# Side-chain changes in a nanobody against an MBL fold hydrolase

The target is a metallo-β-lactamase (MBL) fold hydrolase from unclassified Flavobacteriales, possibly one domain of a larger protein. Its site consists mainly of loops, with a short stretch of helix, and the binder is a 124-residue nanobody. All structures and outcomes here are computed predictions, and none is an experimental measurement.

Target sequence: MMKIKSFTFNPFQENTYIIYNSKKECLIIDPGCYTNEEEKKLYDFVKKNKLNPIKIINTHCHIDHILGNQFVSKTWKIDLHIHINEIEQLNNSENIAKIYGLDEYKPSPKPTHFIRENQKIQLGSYNFKILFTPGHSPGHICLYNEVDNFIISGDVIFKNSIGRTDLPGGDYNTLINSITEKILPINESLKIYAGHGPSTILKDEKETNPFLK

Starting nanobody: EVQVVESGGGLVQPGGSLRLSCAASGFPSGYPPFAFAWYRQAPGNQHERVAIIYRSGYTKYRDSVKGRFTISRDNAKNTGYLQMNSLKSEDTAVYYCATVGATKGERPRLGTYWGQGTQVTVSS

Here is the predicted structure of the unmutated complex.
């Protein structure tokens, strides 16, 4: 049975996800651990549950979603997977960290793999379809599991909100098109695990989200 | 355009207190500055960051001011504060407020926006 663990880390209150199977293999998505205490929290959970991390995946490479990439990469000797359109953000991450005053930022390793639209990422017998959902950032991706009908959506859609598009590389019309074409057609019982804030359900967001009306 | 204005500096004796204020404007409605930071510069020295507070409430202090200075913010007023207690002569400097955020407009710019500084002098 597949399980999802979330942690909220760093001054941006970013959600990091660990998705793991009964064989203890796990994906670490958007590791945002920043302080030594946050790194220890993630470490202790992985060790206590005897998990074996196999990949780092970033939904996008804004600073809050990559703060823990180096820690995870070095600790478990696993590689970073991103969409190629995030490479400029990643390469600029040290400058962004300086702007935000994030003195403890450990620079992310370079990606070894580029994720493509409609690619499938496997976790044992489970798989995730990659949805290409730009707009919040130019290379944003979501991880969609069809069987259990849930999505790791990063900063595309939130409970009663959507990702901001006013930072460099953002575009409002692109984000709305991504949501309309890639997210809204999915089964309405879709559970949404966002990059910030609480999880939600697509049906609720169709009814109440002011940005989707 | 972003405007950052400091106030509250002055002359104080060792052991005294001052409260600095940092008023910020020009950030998008509903998006107060992501962070307020206080820097200081004494003559002949480089800028050093004294404290930072993020929108989430997370704070970090320079070791030399821990326990004496408290940074805070009021998001409704887009204002940051630095309460400085138990002041020492080595705290004498021009204090600068820096705010972090993206500007309004067609081409928003993420950056650090600085005030012009307020003098703090600690002397008997």
């Amino acid at each position: 049975m597949m399980k999802i663990k979330s942690f909220t880390f760093n001054p941006f209150q970013e959600n990091t996800y660990i998705i793991y199977n009964s064989k203890k293999e796990c994906l670490i998505i958007d590791p945002g651990c920043y302080t030594n205490e946050e790194e220890k929290k993630l470490y202790d959970f992985v060790k206590k549950n005897k998990l074996n991390p196999i990949k780092i995946i970033n939904t996008h490479c804004h600073i809050d979603h990559i703060l823990g990439n180096q820690f995870v990469s070095k600790t478990w000797k696993i590689d970073l997977h991103i969409h190629i359109n995030e490479i400029e953000q990643l390469n600029n991450s040290e400058n962004i960290a300086k702007i935000y005053g994030l003195d403890e930022y450990k620079p992310s390793p370079k990606p070894t793999h580029f994720i493509r639209e409609n690619q499938k990422i496997q976790l044992g017998s489970y798989n995730f379809k990659i949805l290409f959902t730009p707009g919040h950032s130019p290379g944003h991706i979501c991880l969609y599991n069809e069987v259990d009908n849930f999505i790791i959506s990063g900063d595309v859609i939130f409970k009663n909100s959507i990702g901001r598009t006013d930072l460099p590389g953002g575009d409002y019309n692109t984000l709305i098109n991504s949501i309309t074409e890639k997210i809204l057609p999915i089964n309405e019982s879709l559970k949404i695990y966002a990059g910030h804030g609480p999880s939600t359900i697509l049906k609720d967001e169709k009814e109440t989200n002011p940005f989707l009306k | 355009e972003v405007q950052v204005v400091e106030s509250g500096g002055g002359l104080v004796q060792p052991g005294g207190s001052l409260r600095l204020s940092c008023a910020a404007s020009g950030f998008p409605s509903g998006y107060p500055p992501f962070a307020f930071a206080w820097y200081r510069q004494a003559p002949g020295n480089q800028h050093e960051r004294v404290a930072i507070i993020y929108r989430s409430g997370y704070t970090k202090y320079r070791d030399s001011v821990k326990g004496r200075f408290t940074i805070s913010r009021d998001n409704a007023k887009n204002t940051g504060y630095l309460q400085m207690n138990s002041l020492k002569s080595e705290d004498t400097a021009v204090y600068y407020c820096a705010t972090v955020g993206a500007t309004k407009g067609e081409r928003p710019r993420l950056g650090t926006y600085w005030g012009q500084g307020t003098q703090v002098t600690v002397s008997s």

Numbering runs sequentially along each chain and follows no antibody scheme. The target offers nonpolar surface at loop residues P11, F12 and L102 and helical residues I96, I99 and Y100. Its charged groups include D103 and E104 on one loop and R164, D166 and D171 on another.

In the starting model, binder F34 in CDR1 lies against target F12 and Y100, while binder Y54, S56 and Y58 in CDR2 gather around target P11. In CDR3, binder V100 and L110 cover the helix and P108 rests on target D166. Each mutant is compared with the baseline, the best design up to that point.

## Y58W

The Y58W mutant ranks higher than the starting design and becomes the baseline. The old tyrosine lies against target P11 and T35, whereas tryptophan keeps P11 and reaches target Y34. Binder F34 also gains contact with target R164 and L167. The broader indole ring plausibly suits a surface made of proline and tyrosine rings.

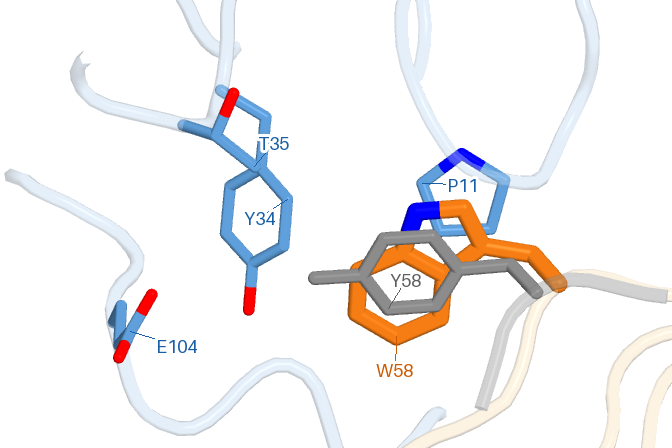
Y58W is shown with the old side chain in gray, the new one in orange, and target P11, Y34, T35 and E104 in blue. Dashes in these pictures mark polar contacts in a single prediction; the discussion ignores those that don't recur across predictions.

## Y54F and G111I

Together, Y54F and G111I rank far lower. In the baseline, binder Y54 contacts target P11, F12 and L102 and hydrogen-bonds to the backbone of target Y100 and G101, while binder G111 grazes target I99. The mutant sits differently on the target, neither new side chain finds a stable partner, and binder P108 leaves target D166. Either the missing hydroxyl or the bulk added at a glycine could cause the shift.

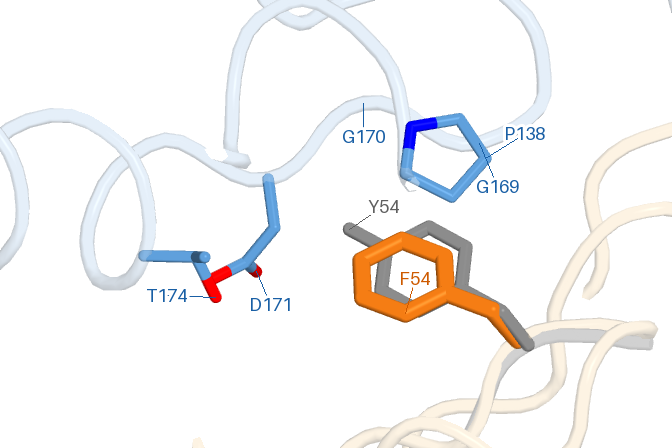
Y54F is shown with the old binder laid onto the new pose, with target P138, G169, G170, D171 and T174.

## I52L and L110S

The mutant carrying I52L and L110S ranks far below the baseline and cannot be placed reliably on the target. Binder I52 only brushes target Y100 and G101, but L110 lies against target I96, Y100 and P168. A small, polar serine would probably leave that nonpolar patch uncovered, although the changes are not tested separately.

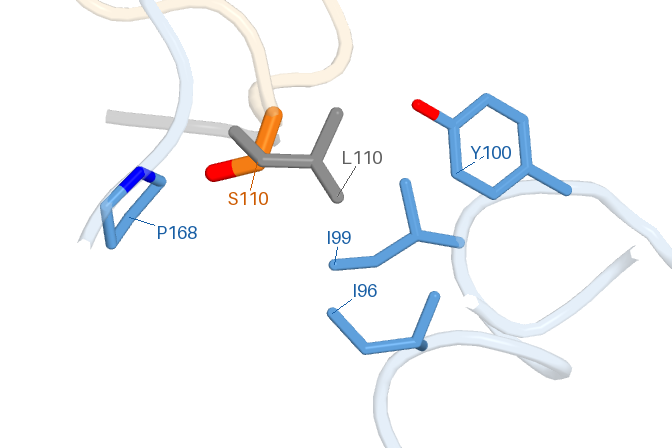
L110S is shown with target I96, I99, Y100 and P168.

## Y54F, R55I and P108K

Combining Y54F, R55I and P108K gives a much lower rank. Binder F54 keeps the ring contacts of tyrosine but loses its backbone hydrogen bonds. Binder I55 removes a positive charge near target R164 and makes no lasting contact. Binder K108 lies along target D166 and L167 and hydrogen-bonds to the backbone of target T165 and G170. Elsewhere, binder W58 loses target Y34. With gains and losses mixed, the drop cannot be assigned to one change.

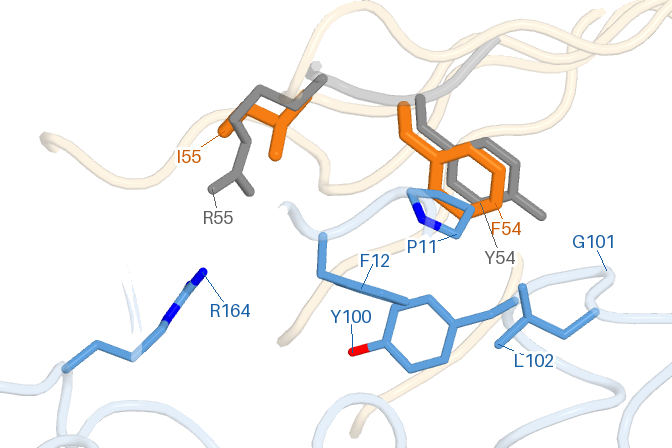
Y54F and R55I are shown with target P11, F12, Y100, G101, L102 and R164.

## A35L and R55K

With A35L and R55K, the design ranks higher, and both changes carry forward. Binder A35 has no consistent contact, whereas leucine reaches the ring of target Y100. Binder R55 sits close to the like charge of target R164, and lysine, though still positive, no longer does. Added nonpolar contact, reduced repulsion or both may account for the gain.

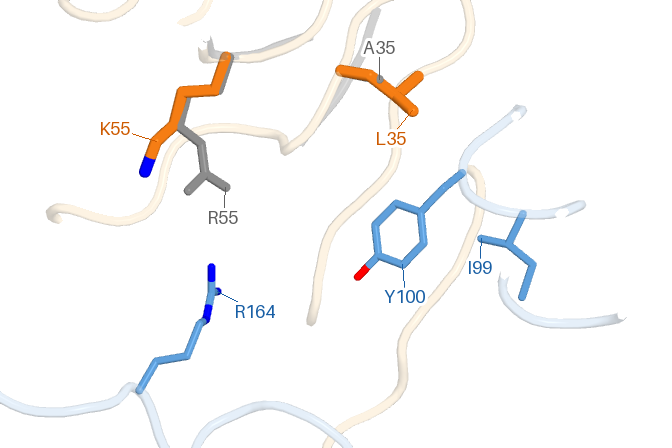
A35L and R55K are shown with target I99, Y100 and R164.

## I52Y

On its own, I52Y ranks far lower. Isoleucine makes only glancing contact with target Y100 and G101. Tyrosine presses on that glycine, and binder Y54 loses target F12. A large ring here seems to disturb the neighbouring CDR2 packing, so a lightly touching residue does not necessarily mark room to grow.

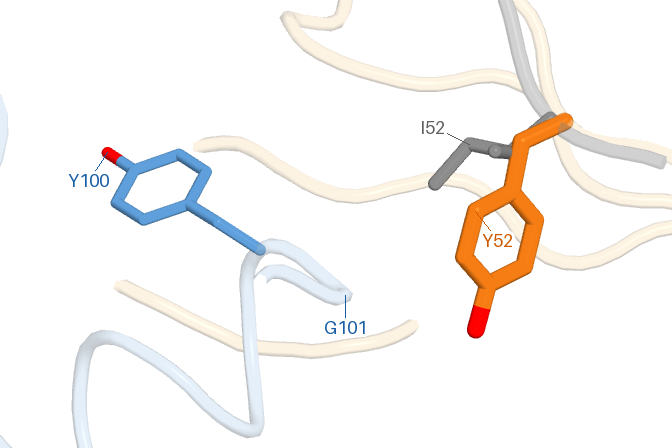
I52Y is shown with target Y100 and G101.

## Y31Q and V100L

The pair Y31Q and V100L ranks about level with the baseline, which stays in place. At binder position 31, packing against target R164 gives way to hydrogen bonds with target R164 and D166. Binder L100 covers target I99 and Y100 as valine does. Binder F34 loses target F12 and binder L110 loses target I99, which may offset the new polar contacts.

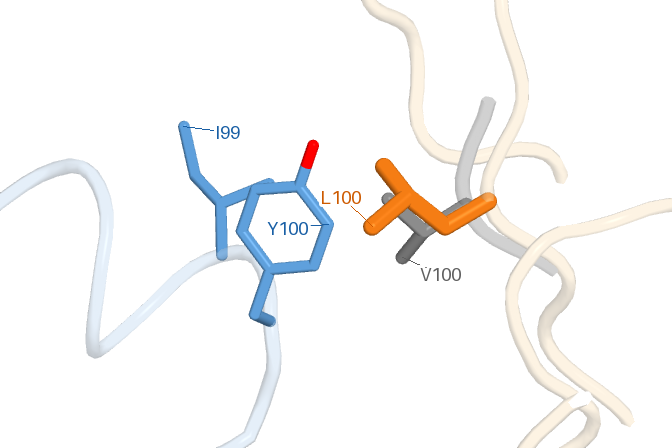
V100L is shown with target I99 and Y100.

## W58M and V100I

W58M with V100I ranks much lower. Methionine keeps target P11 but gives up target Y34, while isoleucine touches the same target residues as valine, I99 and Y100. Binder Y54 also loses target F12. Replacing a broad ring with a flexible chain may loosen the CDR2 surface, though the extra bulk at binder position 100 could contribute.

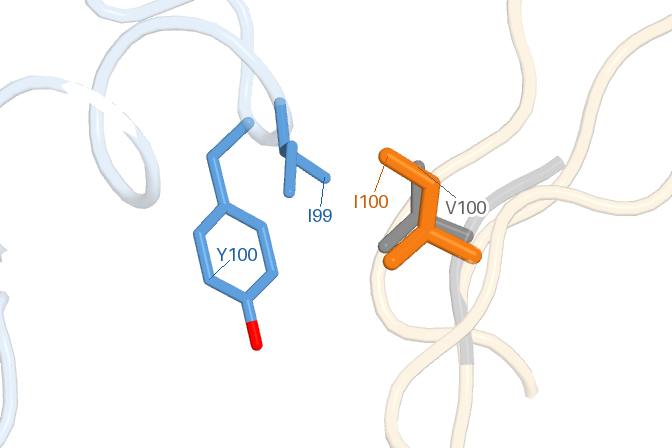
V100I is shown with target I99 and Y100.

## F34L and W58Y

F34L and W58Y leave the rank essentially unchanged and are not kept. Binder L34 retains target F12, Y100 and R164 but misses L167, and binder Y58 retains target P11 but misses Y34. Binder P28 gains contact with target D166. Leucine appears able to do much of the work of phenylalanine, but the contacts do not clearly explain why reversing Y58W has no net cost here.

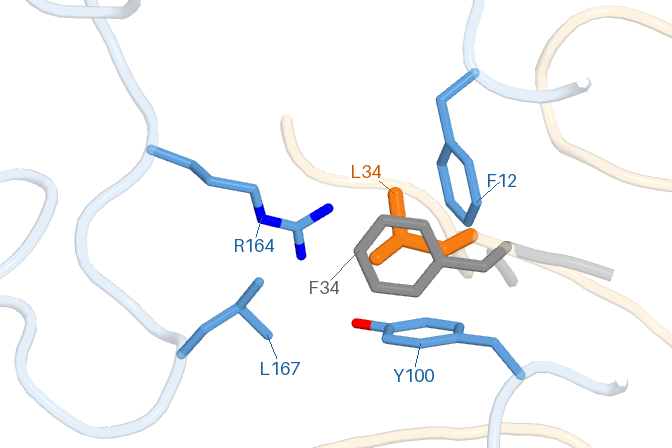
F34L is shown with target F12, Y100, R164 and L167.

## P108Y

The single change P108Y ranks about the same as the baseline, so proline stays. Proline rests on target D166, and tyrosine extends that contact to target L167. Extra packing on this loop does not by itself appear to bring a benefit.

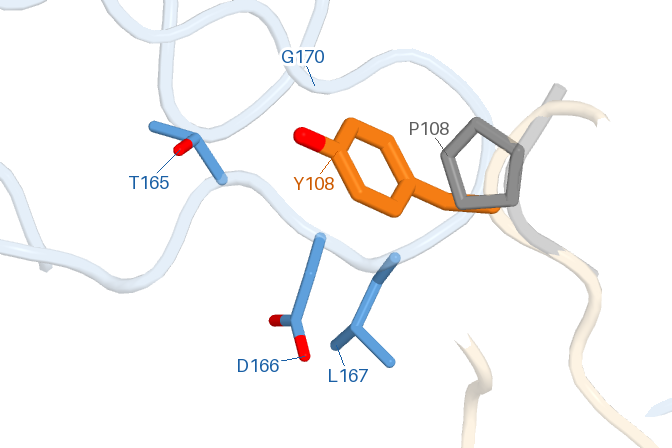
P108Y is shown with target T165, D166, L167 and G170.

## Y54F, W58Y and R109E

A mutant with Y54F, W58Y and R109E ranks far lower, and its placement is too uncertain for contacts to be read. It removes the hydroxyl of binder Y54 and shrinks the ring that meets target P11 and Y34. Binder R109 has no regular partner, but glutamate reverses its charge next to P108, which touches the acidic target D166. Any of these could matter.

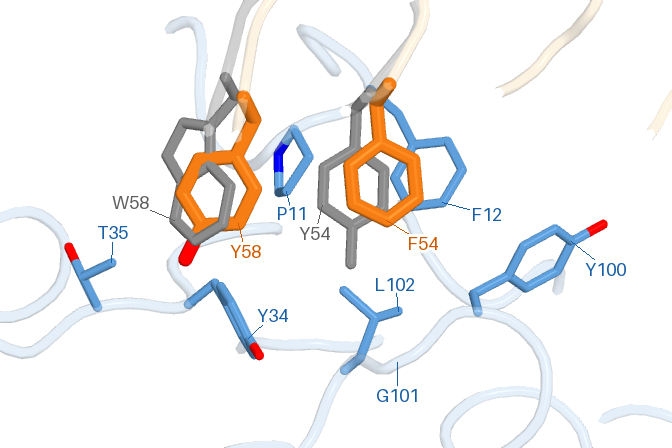
Y54F and W58Y are shown with target P11, F12, Y34, T35, Y100, G101 and L102.

## F34M, V100L and A102Q

The changes F34M, V100L and A102Q lower the rank. Binder F34 spans target F12, Y100, R164 and L167, of which methionine keeps only Y100, and binder Y31 also loses target R164. Binder L100 preserves the helix contacts of valine. Binder Q102 hydrogen-bonds to the backbone of target D166 and lies against L167, both of which alanine hardly reaches. The thinner CDR1 packing probably outweighs that addition.

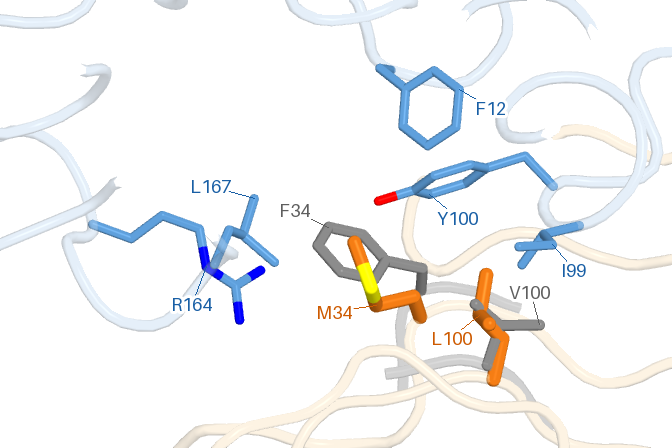
F34M and V100L are shown with target F12, I99, Y100, R164 and L167.

## Y31H, L35W and I52L

Y31H, L35W and I52L together rank far below the baseline. Histidine still meets target R164, and binder L52 remains at the fringe of target Y100 and G101. Binder W35 lies against target I99 and Y100 and hydrogen-bonds to their backbone, and binder W58 gains target T35. However, binder F34 and Y54 both lose target F12, and F34 also loses target R164. The bulky tryptophan may win its contacts by displacing its neighbours, although it is not tested alone.

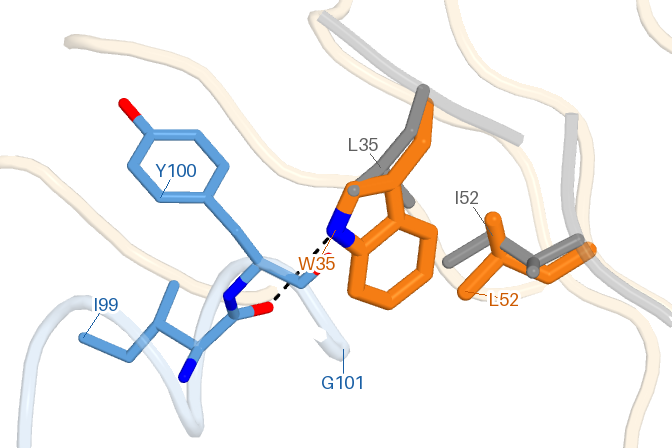
L35W and I52L are shown with target I99, Y100 and G101.

## F34Y and T112V

With F34Y and T112V, the mutant ranks lower. The new tyrosine keeps all the partners of phenylalanine and adds a hydrogen bond to target R164. Valine, like threonine, only skims target I99. The contacts do not explain the decline, though a hydroxyl can be costly to bury among nonpolar groups.

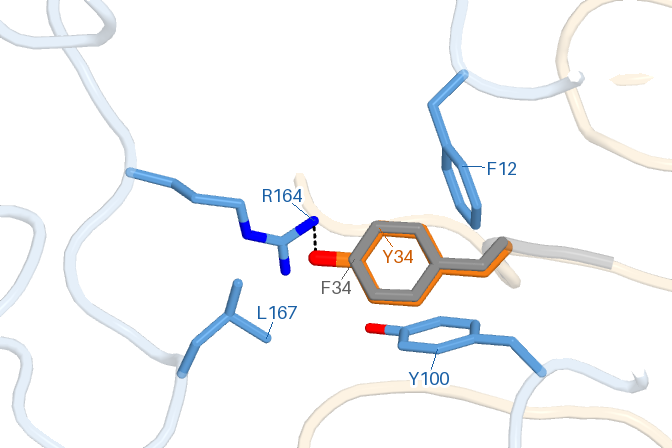
F34Y is shown with target F12, Y100, R164 and L167.

## F34Y and Y54R

Pairing F34Y with Y54R yields a far lower rank, and no dependable arrangement of the complex emerges. In the baseline, both positions touch target F12, and binder Y54 also lies against target P11 and L102. Arginine would bring a charge onto this nonpolar surface, a likely mismatch, but its effect cannot be separated from that of F34Y.

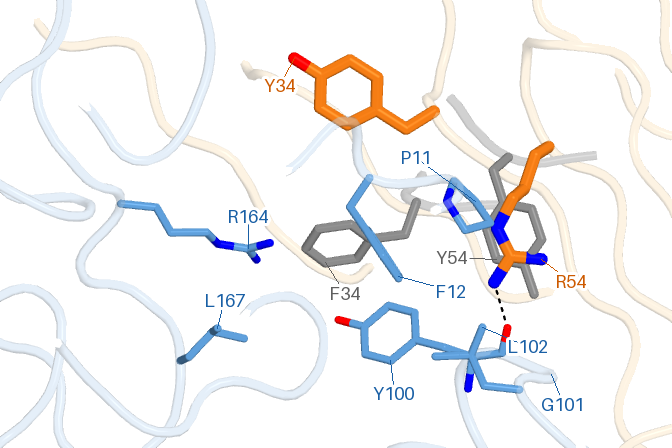
Y54R and F34Y are shown with target P11, F12, Y100, G101, L102, R164 and L167.

## Y54F, A102V and P108K

The combination of Y54F, A102V and P108K ranks higher and becomes the baseline. Binder F54 keeps target P11 and F12 while giving up target L102 and the backbone hydrogen bonds. Binder V102 settles against target D166, which alanine only grazes. Binder K108 keeps the contact of proline with target D166, hydrogen-bonds to the backbone of target G170 and forms a salt bridge with target D171.

A better match to this acidic stretch plausibly drives the gain, and the hydroxyl at binder position 54 is evidently dispensable here. Y54F and P108K also occur in the much lower-ranked mutant with R55I, which lacks this salt bridge and differs at binder positions 35, 55 and 102. Their value therefore seems to depend on their surroundings.

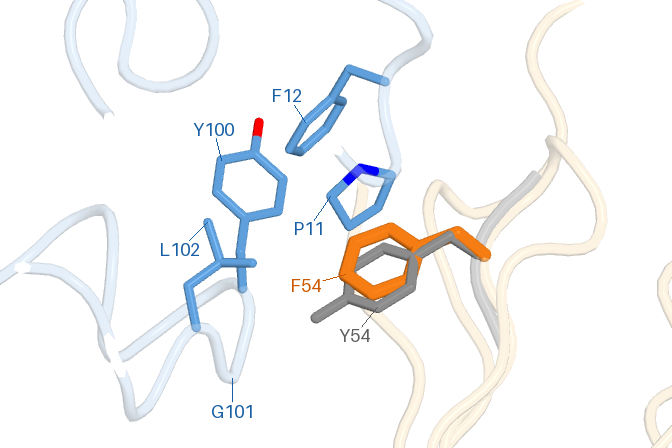
Y54F is shown with target P11, F12, Y100, G101 and L102.

## L35Y and W58Y

L35Y with W58Y ranks far lower and is not kept. Binder Y35 stays on target Y100 and adds a hydrogen bond to the backbone of target I99. Binder Y58 loses target Y34 and only brushes target P11 and T35. Nearby, binder F34 trades target R164 and L167 for P11, binder F54 trades target F12 for L102, and binder S56 gains packing against target P11. As with L35W, a large ring at position 35 accompanies lost contact with target F12, though the smaller ring at 58 may share responsibility.

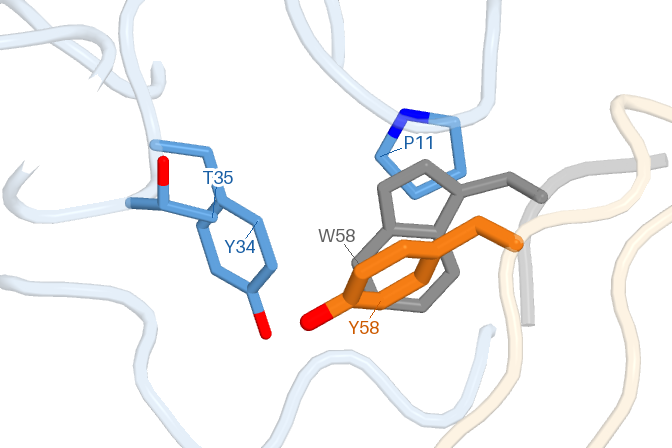
W58Y is shown with target P11, Y34 and T35.

## The resulting design

The best design carries A35L, Y54F, R55K, Y58W, A102V and P108K. It ranks far higher than the starting nanobody, and its interface is predicted with confidence.

Final sequence: EVQVVESGGGLVQPGGSLRLSCAASGFPSGYPPFLFAWYRQAPGNQHERVAIIFKSGWTKYRDSVKGRFTISRDNAKNTGYLQMNSLKSEDTAVYYCATVGVTKGERKRLGTYWGQGTQVTVSS

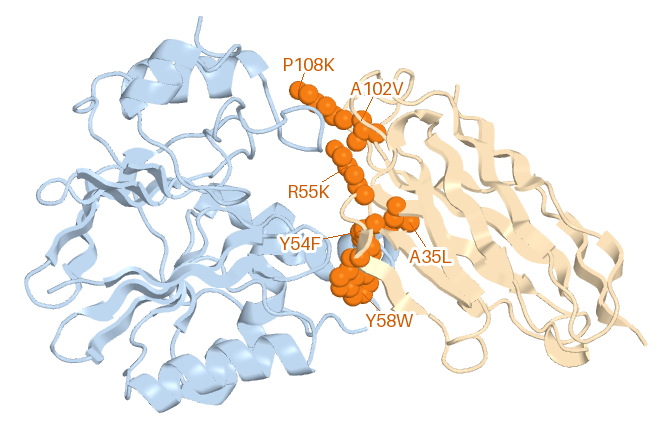
The whole final complex is shown with the target in pale blue, the binder in pale orange, and side chains that differ from the start as orange spheres.

## What the target asks of a binder

The predictions favor nonpolar cover over target P11, F12, I99 and Y100. Binder F34 links target F12 and Y100 to R164 and L167, and leucine is tolerated there in one combination. Binder position 54 suits an aromatic ring on target P11 and F12, and position 58 suits a tryptophan that reaches target Y34. The aliphatic binder residues L35, V100 and L110 cover the helix.

Around this core, the models favor complementary charge. Binder K108 pairs with target D171, while binder V102 rests on target D166. Binder R49 and K60 pair with target D103 and E104, and binder S56 hydrogen-bonds to the backbone of target P11, although no mutant tests these positions.

The predictions disfavor tyrosine at binder position 52. On the less direct evidence of combined changes, they also disfavor large rings at 35, methionine or tyrosine at 34, arginine at 54, methionine at 58 and serine at 110. An added hydrogen bond is not expected to improve binding when it comes at the expense of packing around target F12.